Biochemist: A phenylalanine sits in a loop at the far end of our target, a helix-turn-helix domain-containing protein. How does the starting minibinder meet it and the rest of the site?

Target: MTNSILDSLSLPAQEEIEAAVRGQRELAAYLSTKTETQKISIQDADNNTHQIELPTSSLTLLMSILGELAAGNAVQVVPVHAELTTQEAANILNVSRPHMVKLLEDGKLPFHKTGRHRRVLFADLMKYKDQRDNESSRAMQELADHSQEPGFY

Starting binder: MTIEELLREARRSYRRFQRRLASLPPGRVLLVMADGKPVFEPLGAASRLEGRMHRTMERYAERLRELKAAEQ

Backbone model:
């Protein structure tokens, strides 16, 4: 058994995709964003209907997850305190493992060692990635600002 | 190369990347709660292609700044 937080996750089956399409559409049609909570009805295993009250923010998140499933994607939830191996961190940043090692050894983001293995906190990796992506977004905006044709960006 | 030619080339490249991203098969997406908001991060081919797109656009932006400095 692996302890990787990036373990392989099966893509959704066609039935799951179709249910997600319907669910996303219906949830989007009925979800009110003007209240902090909403009631929904759910059937238990005995086909009894129960009303439950859920935060609107949770239902909005569910709609986003259904959108990913409807596109055929598998969604993996990552705990904020998760720790990554060097290889897992490299995969998320889209760099080679040696490049990732160089980033860590150069002090670009924190890590610690457990025995021979480097561990990178997921939150620290995402902060680094966000900073890098913001720099790229500014570059794309600069190109768009100088474009003479609509629709560059 | 002129600024106009550079921008045209950058636009063609960006559009090509967007088409390639749209044609990728489904994959895995990570869901991360950051500051109380969900963030969805693609993995695999989609993530690699997005990374390549960003690096390419950064190179075009640098070239644009060089051309502007040369015209001044």

Structural biologist: All structures and outcomes here are computed, not measured. That residue, target F152, lies against the binder's first helix. The second helix follows target S136 to H146, and the first strand pairs with the target's strand at A74 to Q76.

Biochemist: Do the binder mutations E to Q at position 4 and F to T at position 40 reduce binding?

Structural biologist: No, predicted binding holds. Binder position 4 has no steady contact either way. On the second strand, F40 packs against target L61, S64, I65 and E68, while threonine keeps only E68. New packing elsewhere, including binder L31 against target S64, may compensate. The start remains the running best.

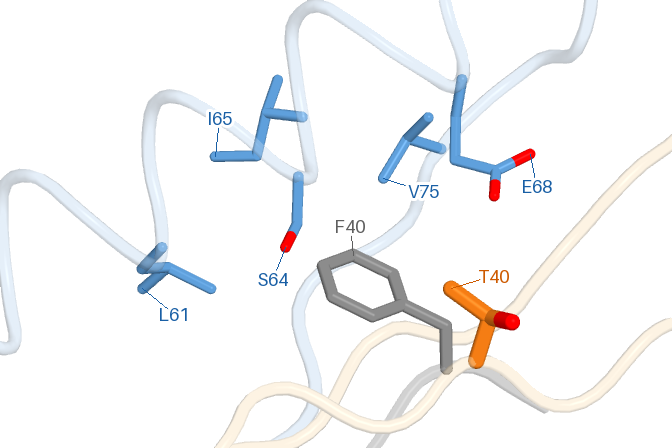
F to T at position 40 near target L61, S64, I65 and E68, with the old side chain gray, the new orange and the target blue. These views use one predicted model apiece and draw its polar contacts as dashes; only those that persist from model to model count as bonds in the text.

Biochemist: Tell me plainly whether S to D at position 13 with E to R at position 58 helps or harms.

Structural biologist: Neither, really, in the prediction, so neither mutation is kept. Binder position 13 stays off the target, and position 58, on the second helix, rests against target S136 with either charge.

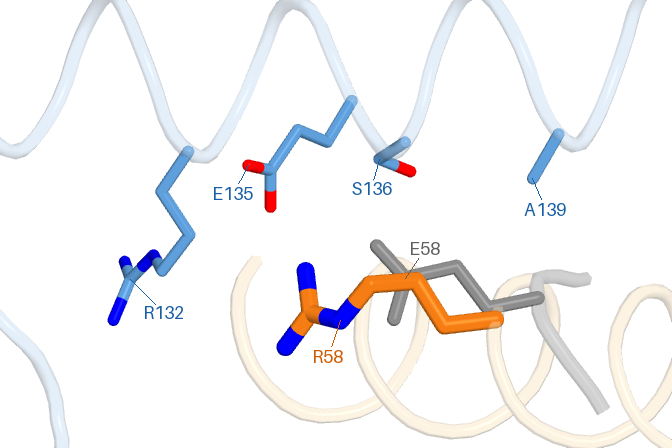
E to R at position 58 near target E135, S136 and A139.

Biochemist: Would A to R at position 34 and H to G at position 54 make the binder better?

Structural biologist: Probably, yes, and this variant becomes the running best. On the first strand, binder A34 has no steady contact, whereas arginine reaches target D130 and forms a salt bridge. On the second helix, glycine gives up histidine's hydrogen bond and most of its packing with target S136. The new charge pair is a plausible cause, but the mutations come together, so neither can take the credit.

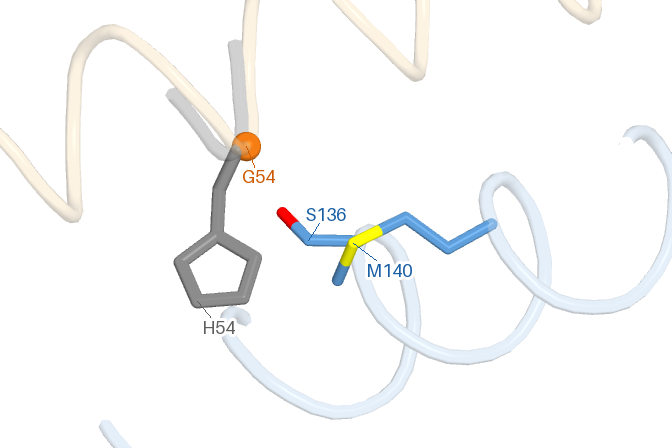
H to G at position 54 near target S136 and M140.

Biochemist: How does the variant with A to I at position 10 and G to H at position 27 stack up against the running best?

Structural biologist: Far behind it on predicted binding. Binder position 10 touches target L143 and F152 either way. Loop position 27 keeps its backbone hydrogen bonds to target N73 and A74, and histidine adds packing on N73. However, binder L7 loses target L143, and binder P26 loses target G72. Extra bulk may displace these neighbors, or the loop may need glycine's flexibility.

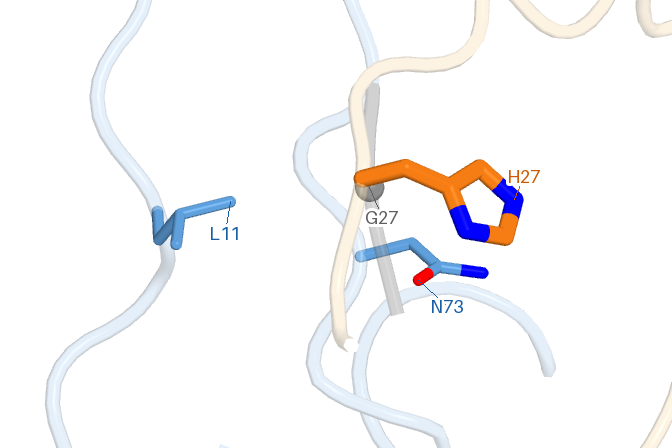
G to H at position 27 near target L11 and N73.

Biochemist: Do F to R at position 40 and G to H at position 44 improve complementarity?

Structural biologist: No, modelled binding worsens. Binder R40 forms a salt bridge with target E68 but gives up packing on S64, I65 and V75. Loop position 44 merely grazes the target either way. Since threonine is tolerated at 40, losing the ring seems an incomplete explanation; a long, charged side chain may suit this partly hydrophobic patch poorly, or histidine may strain the loop.

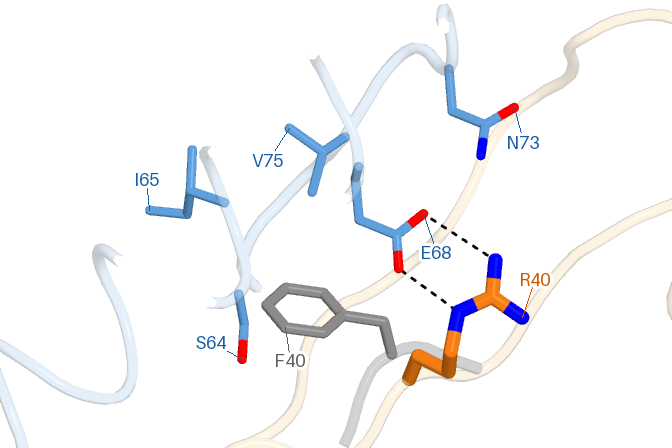
F to R at position 40 near target S64, I65, E68 and V75.

Biochemist: Is L to T at position 31 with E to L at position 58 predicted to be an improvement?

Structural biologist: No, a step backward. On the first strand, threonine keeps the backbone hydrogen bond to target Q76 but loses leucine's hydrophobic contact with target L61. Binder E58, which hydrogen-bonds to target S136 in the running best, becomes a leucine touching only target A139. Either loss could matter, though the earlier tolerance of arginine at 58 points toward 31.

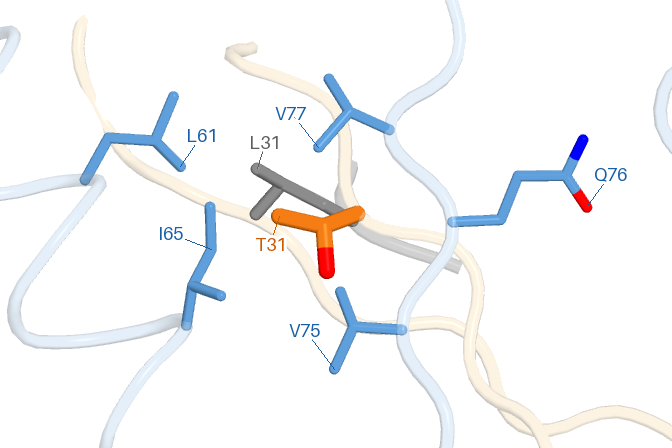
L to T at position 31 near target L61, Q76 and V77.

Biochemist: Do R to L at position 11 and R to S at position 65 reduce binding?

Structural biologist: Yes, they are expected to. Binder L11 still lies against target E149 and F152, but arginine's salt bridge to E149 and hydrogen bonds to S147 and E149 disappear. Binder S65 loses target E142, salt bridge included. Each helix thus gives up a charge pair with this acidic stretch, which likely explains the decline.

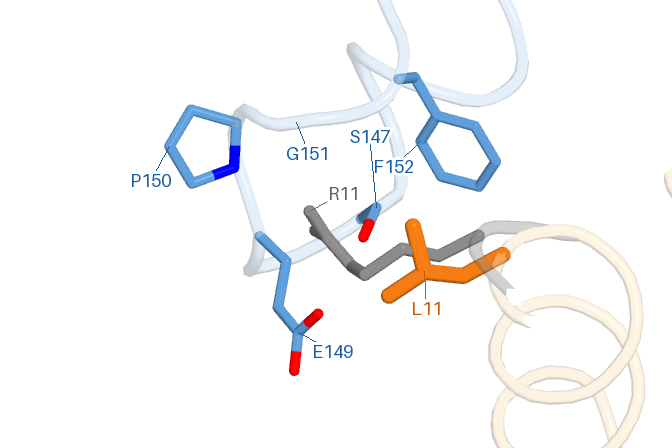
R to L at position 11 near target S147, E149 and F152.

Biochemist: Does R to P at position 28 with K to I at position 68 help or harm?

Structural biologist: It helps predicted binding, and both mutations join the running best. At the start of the first strand, proline rests against target D7, replacing arginine's hydrogen bonds to the backbone of target L6 and D7. On the second helix, isoleucine keeps lysine's packing against target H146 without its hydrogen bond. The contacts alone don't explain the gain; proline may stiffen the strand's entrance.

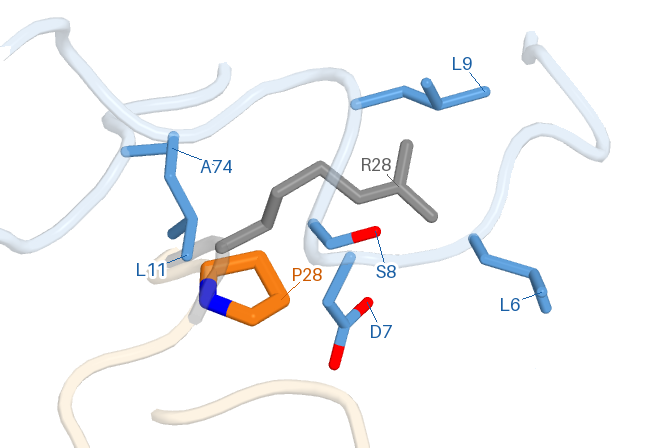
R to P at position 28 near target L6, D7 and L9.

Biochemist: Would G to D at position 36 and K to R at position 37 make the binder better?

Structural biologist: Probably not; it looks unchanged. These binder positions, where a loop enters the second strand, have no lasting target contact before or after. The running best stays.

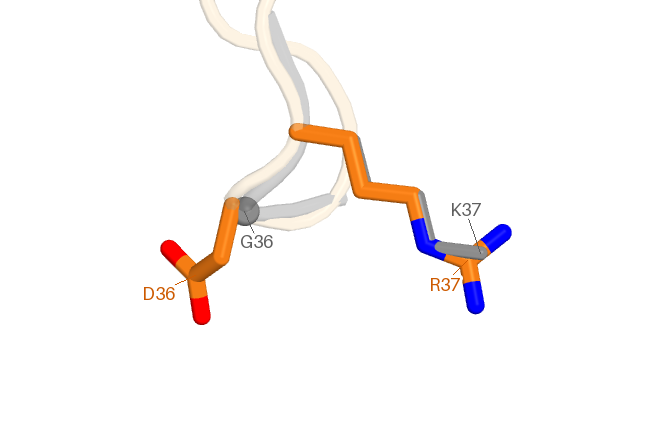
G to D at position 36 and K to R at position 37, with no target residue close enough to draw.

Biochemist: How does S to G at position 47 with G to R at position 51 compare with the running best?

Structural biologist: Far behind it in the prediction. Beforehand, binder S47 only brushes target I92 and N94, and binder G51 has no steady contact. The variant cannot be placed reliably on the target, so its contacts are unknown. Glycine might loosen the second helix, or arginine might lack room.

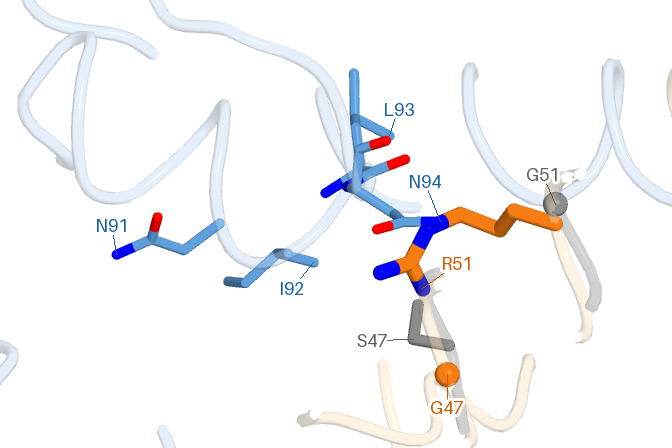
S to G at position 47 and G to R at position 51, laid onto the earlier pose near target I92 and N94.

Biochemist: Do P to R at position 26 and F to Y at position 40 improve the fit?

Structural biologist: No, computed binding worsens sharply. In the running best, binder P26 sits against target G72 and N73, and binder F40 against target S64, I65, E68 and V75. No trustworthy arrangement emerges for the variant, so a slackened loop or an awkwardly buried hydroxyl is only a guess.

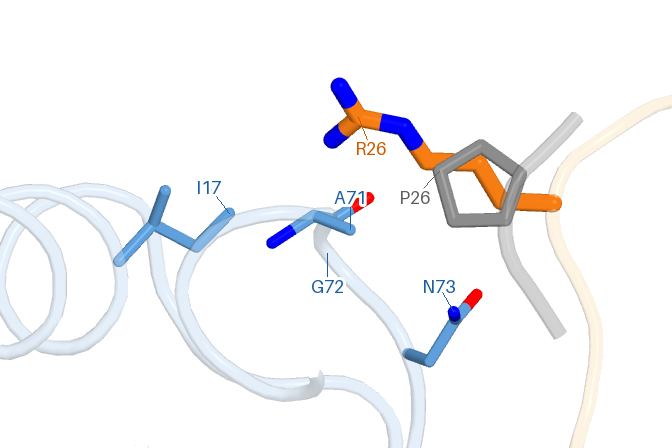
P to R at position 26 near target A71, G72 and N73.

Biochemist: Is R to P at position 48 with L to F at position 49 predicted to improve on the running best?

Structural biologist: No, a large step backward. Binder position 48 loses its packing against target N94, while 49 has no steady contact either way. The binder shifts, and its F40 loses target V75. Proline lacks a backbone amide hydrogen and may distort the second helix.

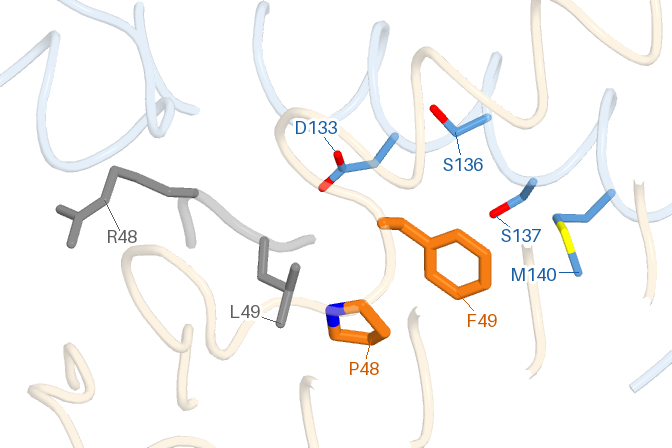
R to P at position 48 and L to F at position 49, with the old binder laid onto the new pose near target D133, S136 and M140.

Biochemist: Do L to F at position 7 and Y to W at position 60 reduce binding?

Structural biologist: Yes, predicted binding falls a long way. Binder F7 keeps target L143 and H146 and adds S147 and F152, while binder position 60 stays on target L143. Yet binder A10 loses L143, and binder F40 loses target V75. The larger side chains may crowd the place where both helices meet the target.

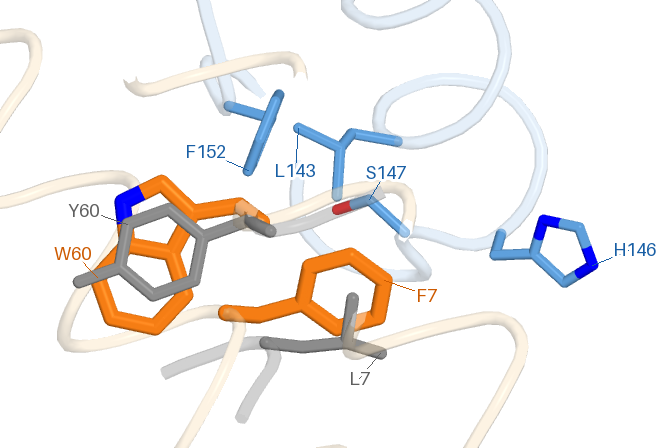
L to F at position 7 and Y to W at position 60 near target L143, H146, S147 and F152.

Biochemist: Tell me whether P to W at position 28 with L to I at position 30 helps or harms.

Structural biologist: It harms modelled binding. Tryptophan trades target D7 for L6, S10 and A74. Isoleucine keeps target F122 and gains I92, but loses Q76, V78 and M126. Its branching near the backbone may fit this hydrophobic patch less well, or proline's rigidity may be missed.

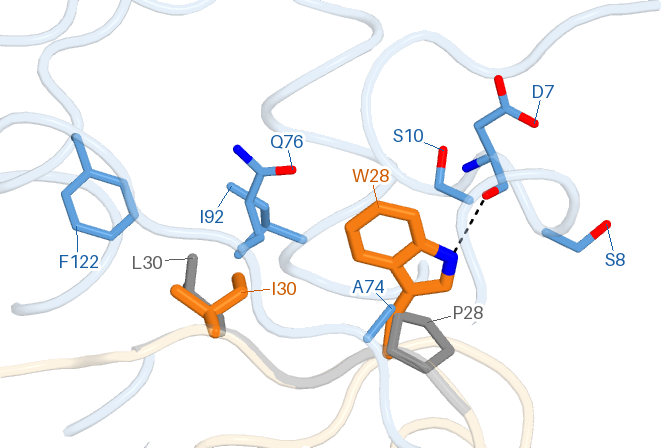
P to W at position 28 and L to I at position 30 near target D7, A74, I92 and F122.

Biochemist: Would R to L at position 15 and P to W at position 26 make the binder better?

Structural biologist: Probably not; it looks much worse. Binder position 15, on the first helix, has no steady contact in either form. Tryptophan lies against target A71 and G72 instead of G72 and N73, and the backbone of binder G27 loses its hydrogen bond to N73. This suggests proline helps hold the loop in place.

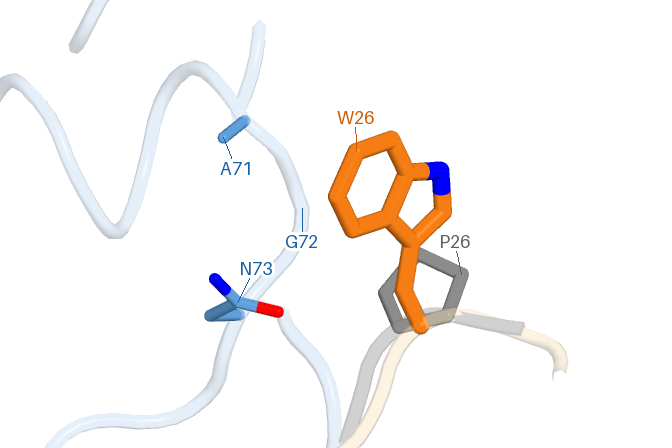
P to W at position 26 near target A71, G72 and N73.

Biochemist: How does R to L at position 11 with L to F at position 31 stack up against the running best?

Structural biologist: Behind it on predicted binding. Binder position 11 again loses its salt bridge to target E149. Binder F31 keeps target L61 and V77 and adds a backbone hydrogen bond to V78, but binder V29 and F40 lose target V75. Both variants with leucine at 11 fall back, implicating the salt bridge, though neither isolates it.

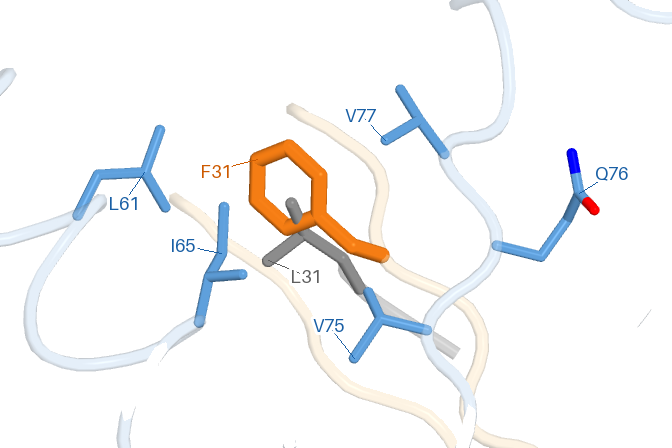
L to F at position 31 near target L61, V75 and V77.

Biochemist: Do R to F at position 15 and L to F at position 49 improve complementarity?

Structural biologist: No, computed binding worsens. Neither original binder residue holds the target; F15 only skims target G151, and F49 gains nothing. Elsewhere, binder L31 gains target I65 while binder F40 loses target V75. These mixed changes don't explain the decline.

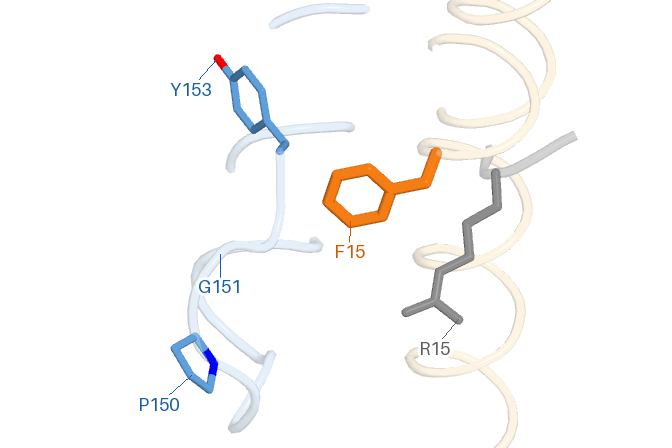
R to F at position 15 near target P150, G151 and Y153.

Biochemist: Which design is best overall?

Structural biologist: The one carrying A to R at position 34, H to G at position 54, R to P at position 28 and K to I at position 68. It is predicted to bind far better than the start, with a confidently modelled interface.

Final binder: MTIEELLREARRSYRRFQRRLASLPPGPVLLVMRDGKPVFEPLGAASRLEGRMGRTMERYAERLRELIAAEQ

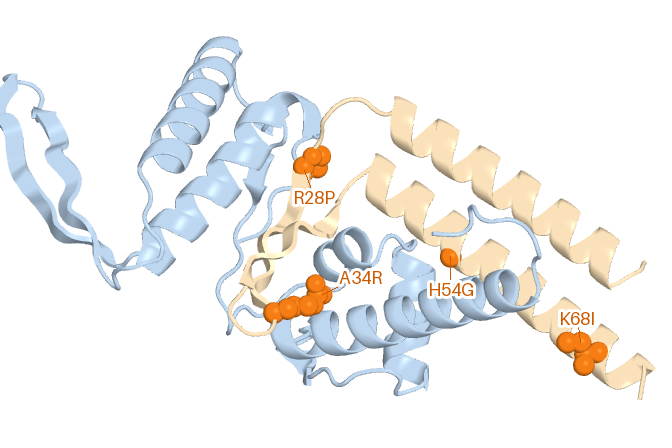
The whole final complex, with the target pale blue, the binder pale orange and side chains that differ from the start as orange spheres.

Biochemist: What does this target want from a binder?

Structural biologist: The predictions favor backbone pairing with target A74 and Q76, entered through binder P26, G27 and P28. Aliphatic binder side chains follow: V29 against target V75, L30 against target V78, F122 and M126, and L31 against target L61. Binder F40 covers the neighboring helix, although threonine is tolerated in the starting design.

They also favor hydrophobic packing around target L143 and H146 from binder L7, A10, Y60, L64 and I68, with binder Y14 against target F152. Arginines at binder positions 11, 34 and 65 pair with target E149, D130 and E142, respectively.

Because the mutations come in pairs, single-position rules remain inferences. Still, the predictions favor keeping those salt bridges and avoiding extra bulk around target L143, large residues at binder positions 26 and 27, and helix-breaking residues at 47 and 48.